The target is ClpS, an adaptor of the Clp protease, from Cytophagia, and the sequence may represent one domain of it: MRLSYKEQESVDVLEEVVEEDLCDLVVFNDDVNTFEHVINILMKVCKHSAEQAEQCTLLIHYKGKCTVKHGSFTELRPMCESILDAGITATVM

The starting binder is an antibody Fv: VH: QVQLQQPGAELVKPGASVKLSCKASGYTITGFGMNWVKQRPGQGLEWIGNIFAVFSLTNYNERFKSKATLTVDTSSSTAYMQLSSLTSDDSAVYYCARHLGISRGIGYWGQGTLVTVSA VL: EIVMTQAAPSVPVTPGESVSISCRSSKSLVNDVGNSLLYWFLQRPGQSPQLLIYRASKRASGVPDRFSGSGSGTAFTLRISRVEAEDVGVYYCLQTLQEPYTFGAGTKLELK

In silico complex, binder last:
Amino acid sequence: MRLSYKEQESVDVLEEVVEEDLCDLVVFNDDVNTFEHVINILMKVCKHSAEQAEQCTLLIHYKGKCTVKHGSFTELRPMCESILDAGITATVM
Amino acid sequence: QVQLQQPGAELVKPGASVKLSCKASGYTITGFGMNWVKQRPGQGLEWIGNIFAVFSLTNYNERFKSKATLTVDTSSSTAYMQLSSLTSDDSAVYYCARHLGISRGIGYWGQGTLVTVSA
Amino acid sequence: EIVMTQAAPSVPVTPGESVSISCRSSKSLVNDVGNSLLYWFLQRPGQSPQLLIYRASKRASGVPDRFSGSGSGTAFTLRISRVEAEDVGVYYCLQTLQEPYTFGAGTKLELK
Repeated sequence: MRLSYKEQESVDVLEEVVEEDLCDLVVFNDDVNTFEHVINILMKVCKHSAEQAEQCTLLIHYKGKCTVKHGSFTELRPMCESILDAGITATVM
Repeated sequence: QVQLQQPGAELVKPGASVKLSCKASGYTITGFGMNWVKQRPGQGLEWIGNIFAVFSLTNYNERFKSKATLTVDTSSSTAYMQLSSLTSDDSAVYYCARHLGISRGIGYWGQGTLVTVSA
Repeated sequence: EIVMTQAAPSVPVTPGESVSISCRSSKSLVNDVGNSLLYWFLQRPGQSPQLLIYRASKRASGVPDRFSGSGSGTAFTLRISRVEAEDVGVYYCLQTLQEPYTFGAGTKLELK
């Protein structure tokens, strides 16, 4: 992997969170939820902008899943639990 | 209860256009994608395209790209398909059909509109 | 474009018998999360299509358990045990892995 200086600064912010146990919060599609519900939960729980949440929700529809957040297991677990409580399928990987 | 209401029939002249409606009830129309399907009498099913109102996104089967235009009016909870430059090949039943949740499945169908193109 | 093949255009059956209807795709229908995006519909005479099976094997709400789906990848089977008169119609498979979505040509189930 080779990052530009600007990308290294962004990666450094993420690495500040999860240098040695970087995990992915992954949200999966389902046959029941609305697009708006998934978008709203991503904005509320993962602090996505509307544009980020819309893009992730489209990927969930087209590909079946989307990584919605990177971080430590400790950081991601309560986010995952909130998403699951909202009736949306998610896991930390 | 999810319902998709379509008019039963439309009689149109060759060369004209027709705008077919699909009124959704029992859910918020922006929550799911809407598909349109053609069935000629006694024949199989052809996917025309779909529309995702929340994303302002419309996808077309290439075979219908110059024939069909899909729109949604969220205030009336109605999806529309306009068919242009009608010929006898366009005589068919046209269904609207909604996606299952946020997945790519199709589960709820309207009753279909029979379009008859005749002089 | 993915071609969906239902080799049998019709299948005659005696009430109470079991039947299987086959569908093959020209490409694997497995998506990135391991689901086969294959769907079965019944179109009864004069009616719109009705979903029977989603994601290859899951029965839609209200569909009797005598209907079951199986298969993965490129080969799929709809099984109907103890066929009843209401099961008469045309059965279609559909793939939604990629656009354009494509249907099989249909298999007509006829009671003897």

Residues are numbered sequentially along each chain; binder residues carry the prefix VH or VL, and all others are the target's. The site comprises an acidic loop from Asn29 to Thr34, its flanking strands, and helical surfaces bearing Phe35, Glu36, Leu58, His61 and Tyr62. All structures and binding outcomes here come from computational prediction, not measurement. Each step edits the template, meaning the best design so far.

The first step combines VH Thr30 to Arg with VH Ser103 to Glu. The threonine, in CDR-H1, hydrogen-bonds to Glu36, and the serine, in CDR-H3, to Asp30, Asp31 and His61. The predicted effect is to reduce binding sharply. No reliable complex emerges. A carboxylate beside two aspartates is a plausible cause, although the arginine may contribute.

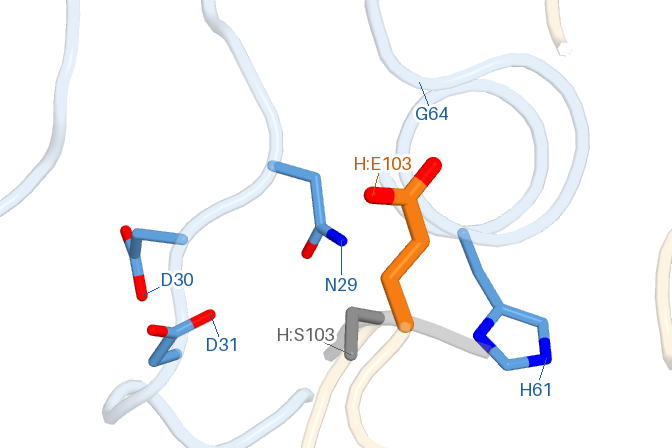
VH Ser103 to Glu near Asp30, Asp31 and His61, with the old side chain gray, the new one orange and target residues blue. In every panel, a dashed line is a polar contact in that particular model; some don't hold up in repeat predictions, and the text doesn't count them.

VH Leu100 to Phe and VH Arg104 to Gly alter CDR-H3, where the leucine rests against Asp31 and the arginine against His61 and Tyr62. Modelled binding is impaired. The phenylalanine still meets Asp31, but the glycine only grazes His61, so lost side-chain coverage may explain the decline.

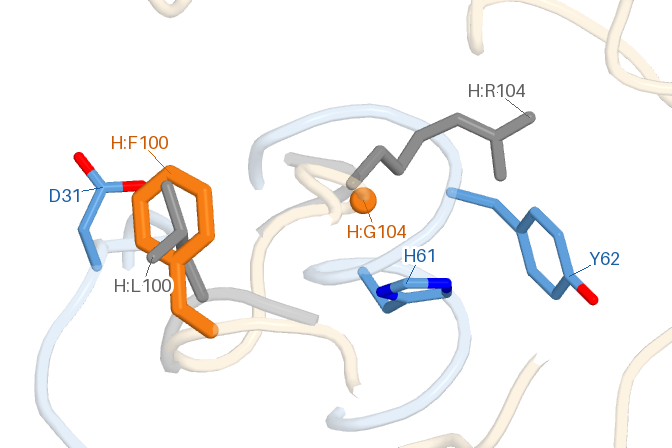
VH Leu100 to Phe and VH Arg104 to Gly, with Asp31, His61 and Tyr62.

VH Val54 to Leu changes a CDR-H2 contact with Phe35 and Glu36, while VL Val33 to Ala changes a CDR-L1 contact with Phe28, Gly64 and Lys65. Together they increase predicted affinity, and both enter the template. Each keeps its partners, and VL Arg55 gains a hydrogen bond to Asn29. The Fv may sit more comfortably, but neither edit can be credited alone.

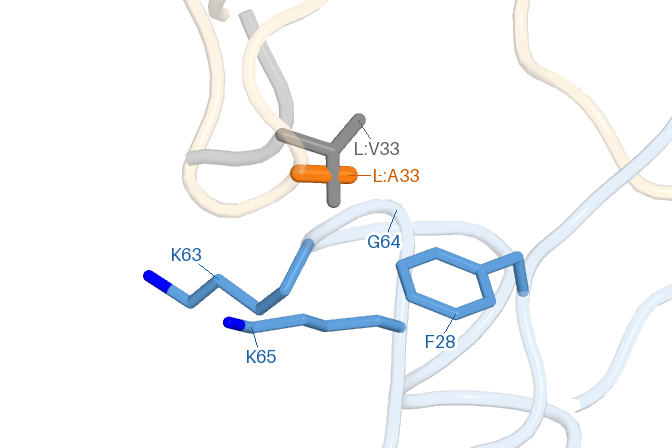
VL Val33 to Ala, with Phe28, Gly64 and Lys65.

The next step pairs VH Gly101 to Lys with VH Ile102 to Trp. The glycine now skims the acidic loop, while the isoleucine lies against Asn29, Asp30, Thr34, Phe35 and Val38. Relative to the template, this variant is expected to bind far worse. It has no dependable pose; two adjacent enlargements may crowd CDR-H3.

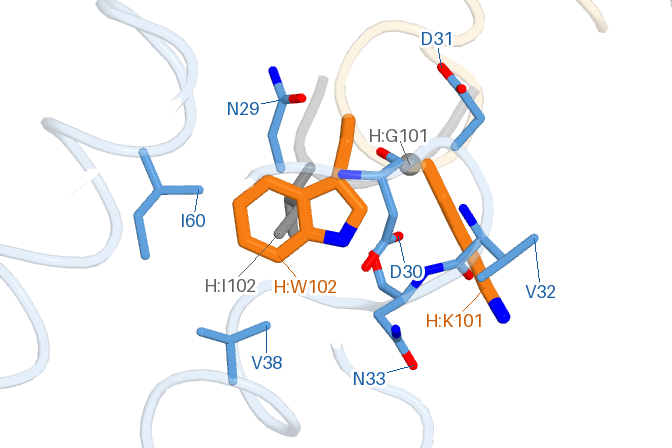
VH Gly101 to Lys and VH Ile102 to Trp, laid onto the template's pose, with Asn29 to Asn33, Val38 and Ile60.

VH Thr30 to Asn replaces a hydrogen-bond partner of Glu36, and VL Arg55 to Lys replaces the CDR-L2 residue that bonds to Asn29 and forms a salt bridge with Asp31. What the pair does, in the model, is reduce binding. The lysine keeps both interactions, but the asparagine loses the bond to Glu36. That loss may matter, although the VH Gly31 backbone gains a bond there.

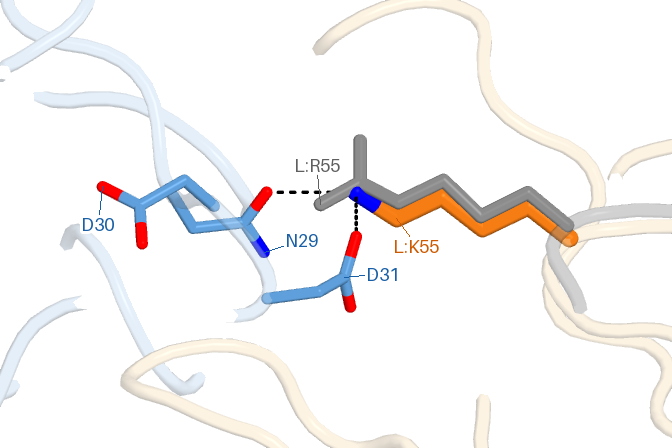
VL Arg55 to Lys, with Asn29, Asp30 and Asp31.

VH Phe55 to Val shortens the CDR-H2 residue covering Phe35, Ile39, Glu54 and Leu58, while VH Ser103 to Asn again alters the partner of Asp30, Asp31 and His61. Predicted binding is severely impaired, and no placement is trustworthy. Valine may be too small for this largely hydrophobic patch, or asparagine too large beside the loop.

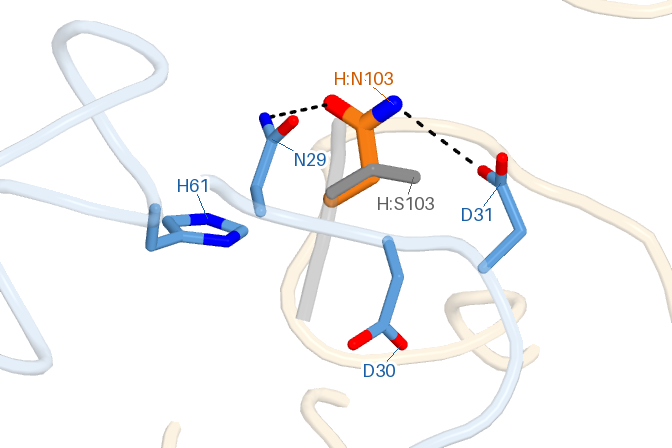
VH Ser103 to Asn, with Asn29, Asp30, Asp31 and His61.

VH Phe32 to Gln, at a CDR-H1 contact with Thr34, accompanies VH Phe55 to Leu on that same patch. These edits greatly decrease computed affinity. The glutamine touches Thr34 and Phe35, but the leucine misses Ile39, and VH Leu54 and VH Thr30 lose their contacts. Both replacements of VH Phe55 suggest that its broad ring helps seat this region.

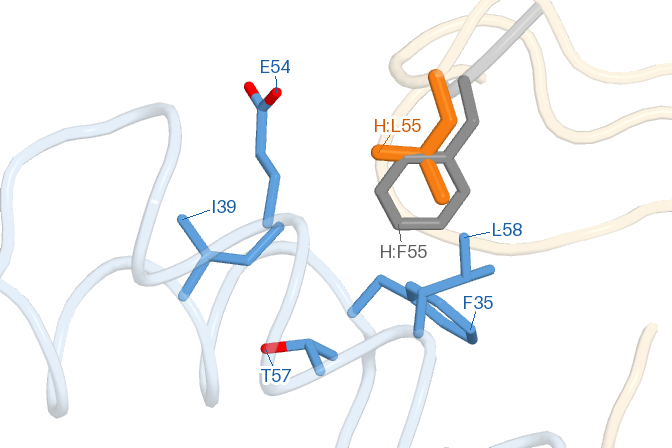
VH Phe55 to Leu, with Phe35, Ile39, Glu54 and Leu58.

VH Phe52 to Tyr adds a hydroxyl to a CDR-H2 ring touching Phe35 and His61, and VL Glu99 to Leu changes a CDR-L3 residue just brushing Tyr62. The variant is predicted to bind worse than the template. The tyrosine bonds to His61, but the leucine makes no lasting contact, and VH Leu57 and VH Asn59 release Tyr62. The new bond apparently does not repay these losses.

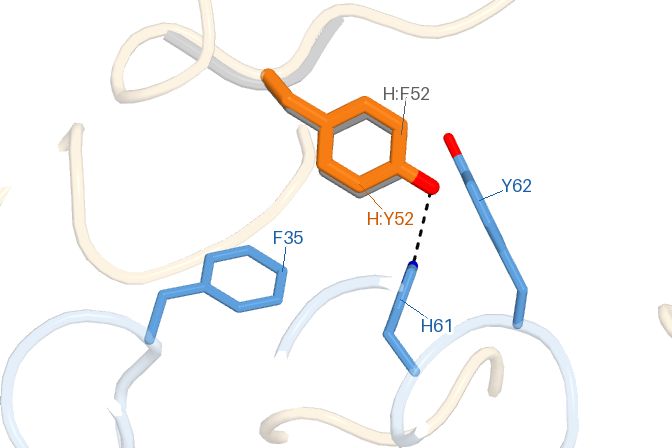
VH Phe52 to Tyr, with Phe35, His61 and Tyr62.

VH Phe52 to Leu, beside Phe35 and His61, is next combined with VH Ile102 to Trp, between the acidic loop and Val38. The predicted effect is to boost binding, and both edits join the template. The leucine retains only Phe35. The tryptophan extends to Val27, Phe28, Thr57 and Ile60 and hydrogen-bonds to Asp30, suggesting a pocket that isoleucine underfills. Its earlier poor showing may reflect VH Lys101, or a need for the room that VH Leu52 provides.

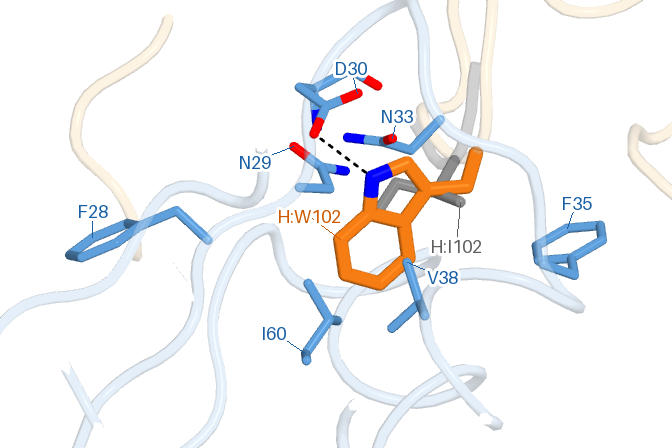
VH Ile102 to Trp, with Phe28, Asn29, Asp30, Asn33, Phe35, Val38 and Ile60.

VH Ser103 to Tyr and VH Arg104 to Tyr replace residues bonded to Asp30 and Asp31, and to the Tyr62 backbone, respectively. Modelled binding is heavily impaired. Neither tyrosine engages firmly, and VH Trp102 loses Val27 and Asn33, as though the added rings unseat it.

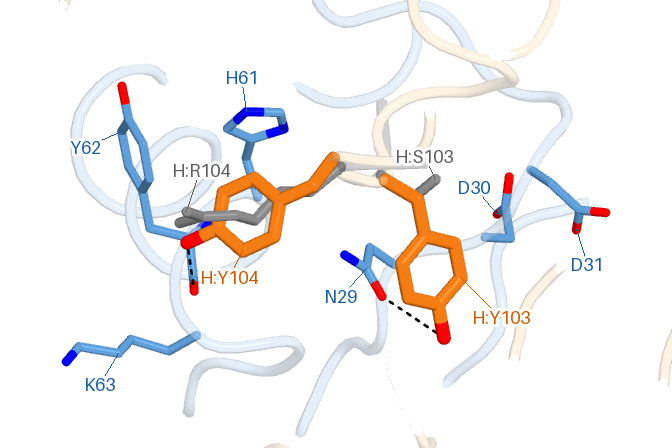
VH Ser103 to Tyr and VH Arg104 to Tyr, with Asp30, Asp31, His61 and Tyr62.

VH Gly101 to Asp and VH Ser103 to Lys put charges on either side of the tryptophan, where glycine skims the acidic loop and serine bonds to it. Computed affinity decreases steeply. The aspartate hardly reaches Asp31, the lysine meets Val32 without forming a salt bridge, and VH Trp102 loses Val27 and Asn29. Fit may matter more here than complementary charge.

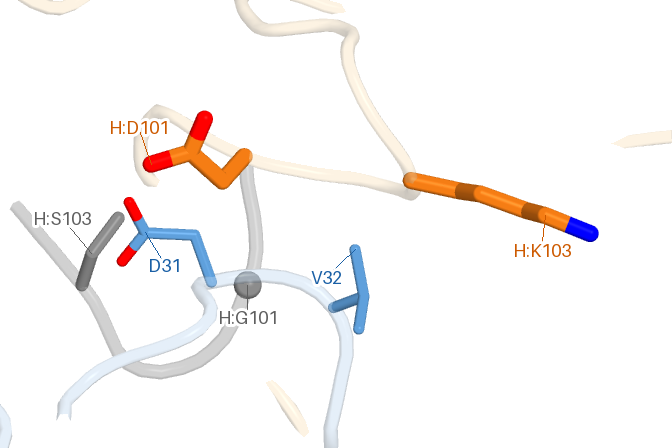
VH Gly101 to Asp and VH Ser103 to Lys, with Asp31 and Val32 and the old binder laid onto the new pose.

VH Leu57 to Ile, at a CDR-H2 contact now with Leu58, is paired with VH Gly101 to Asp at the edge of the acidic loop. Against the template, expected binding is far worse, and the pose is unresolved. The recurring aspartate is suspect, though the isoleucine is not cleared.

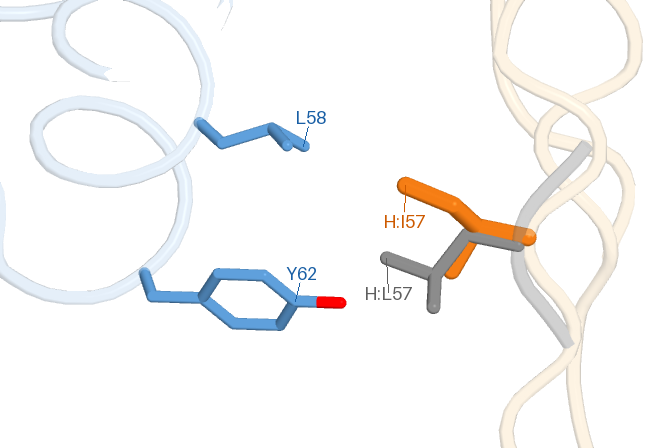
VH Leu57 to Ile, laid onto the template's pose, with Leu58 and Tyr62.

VH Gly101 to Gln tries a neutral side chain at that edge, alongside VL Ala33 to Glu, where alanine touches Phe28 and Gly64. The predicted effect is a large reduction in binding. The glutamine contacts Asp31, the glutamate keeps only Phe28, and VH Ser103 loses its bond to Asp30. Since positive, negative and neutral replacements all fare badly, CDR-H3 may need glycine's compactness or backbone freedom.

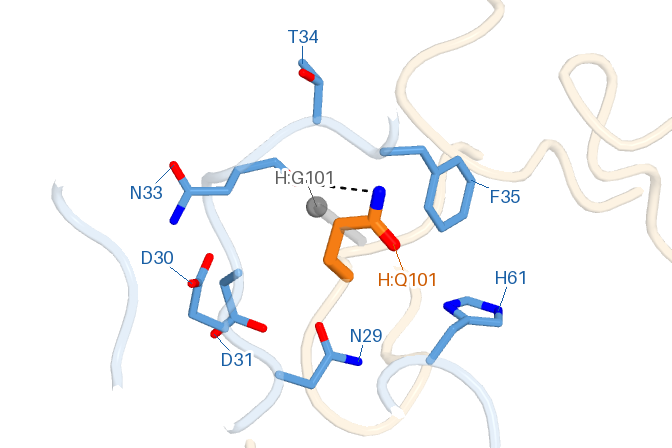
VH Gly101 to Gln, with Asn29, Asp30, Asp31 and Asn33.

VH Phe32 to Tyr, against Thr34, comes with VH Ser103 to Leu, which replaces the partner of Asp30 and Asp31. Predicted binding is greatly impaired. The tyrosine adds a bond to the Val32 backbone, but the leucine trades the serine's bonds for contact with Asn29, and VH Trp102 loses its bond to Asp30. Disturbance of CDR-H3 again seems likely.

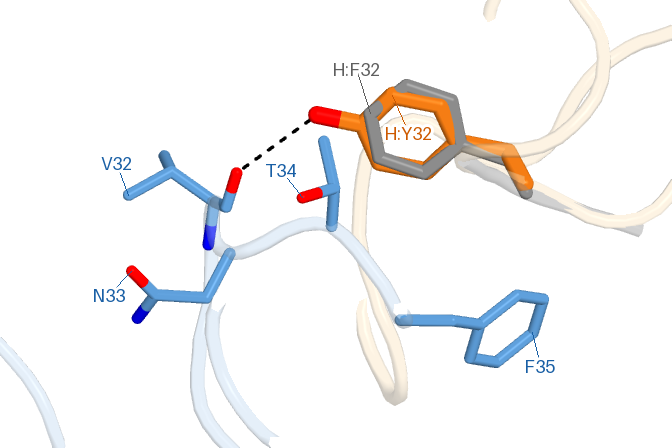
VH Phe32 to Tyr, with Val32, Asn33, Thr34 and Phe35.

VH Phe32 to Leu and VH Trp102 to Tyr shrink the residues against Thr34 and within the pocket. They markedly decrease predicted affinity, leaving no credible pose. Tyrosine may fill the pocket poorly or bury its hydroxyl, and losing the CDR-H1 ring may also count.

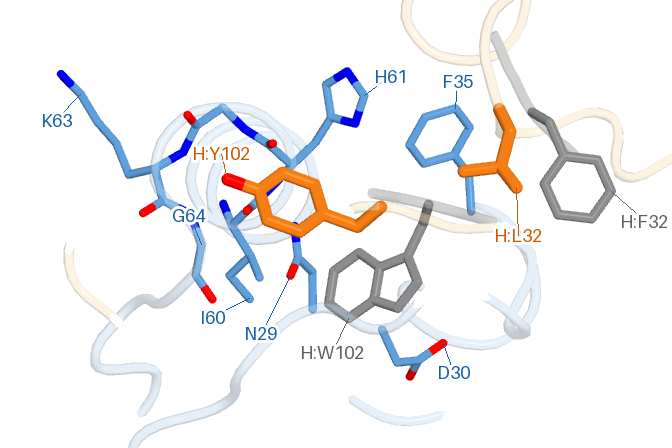
VH Trp102 to Tyr and VH Phe32 to Leu, laid onto the template's pose, with Asn29, Asp30, Phe35, Ile60 and His61.

VH Gly31 to Asn, whose backbone bonds to Phe35, is combined with VH Phe32 to Tyr beside Thr34. The variant is expected to bind about as well as the template, which is retained. The asparagine adds contacts with Thr34 and Glu36, perhaps offsetting the lost bond from VH Thr30. The tyrosine still meets Thr34 and appears tolerated, which points to VH Leu103 in its earlier pairing.

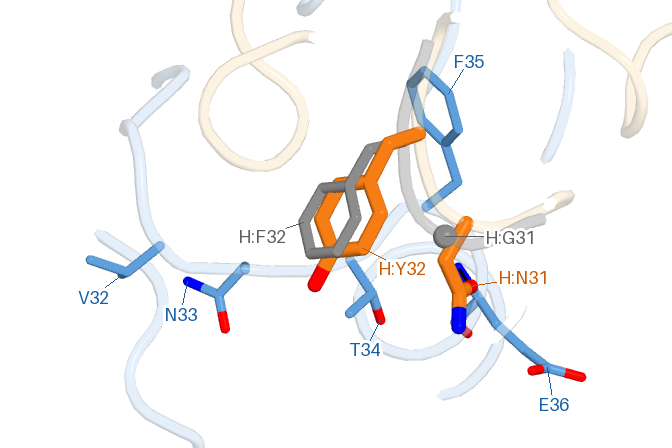
VH Gly31 to Asn and VH Phe32 to Tyr, with Thr34, Phe35 and Glu36.

The best design carries VH Phe52 to Leu, VH Val54 to Leu, VH Ile102 to Trp and VL Val33 to Ala. Its interface is modelled with confidence, and it is predicted to bind far better than the start: VH: QVQLQQPGAELVKPGASVKLSCKASGYTITGFGMNWVKQRPGQGLEWIGNILALFSLTNYNERFKSKATLTVDTSSSTAYMQLSSLTSDDSAVYYCARHLGWSRGIGYWGQGTLVTVSA VL: EIVMTQAAPSVPVTPGESVSISCRSSKSLVNDAGNSLLYWFLQRPGQSPQLLIYRASKRASGVPDRFSGSGSGTAFTLRISRVEAEDVGVYYCLQTLQEPYTFGAGTKLELK

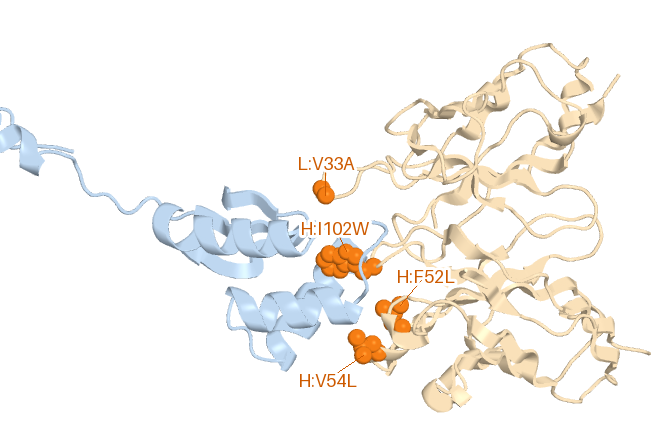
The final complex, with the target pale blue, the binder pale orange and the side chains that differ from the start as orange spheres.

Because every step pairs two edits, preferences at single positions remain inferences. The predictions favor tryptophan at VH 102, reaching Val27, Val38 and Ile60, flanked by glycine at VH 101 and by serine at VH 103 bonding to Asp30 and Asp31. Around Phe35 they favor leucines at VH 52 and VH 54, phenylalanine at VH 55 and an aromatic ring at VH 32. The periphery suits arginine at VH 104 along His61 and Tyr62, arginine at VL 55 against Asp31, a hydrogen bond from CDR-H1 to Glu36, and a small nonpolar residue at VL 33. The changes to avoid are larger side chains at VH 101 or VH 103, whatever their charge, and smaller ones at VH 55 or VH 102.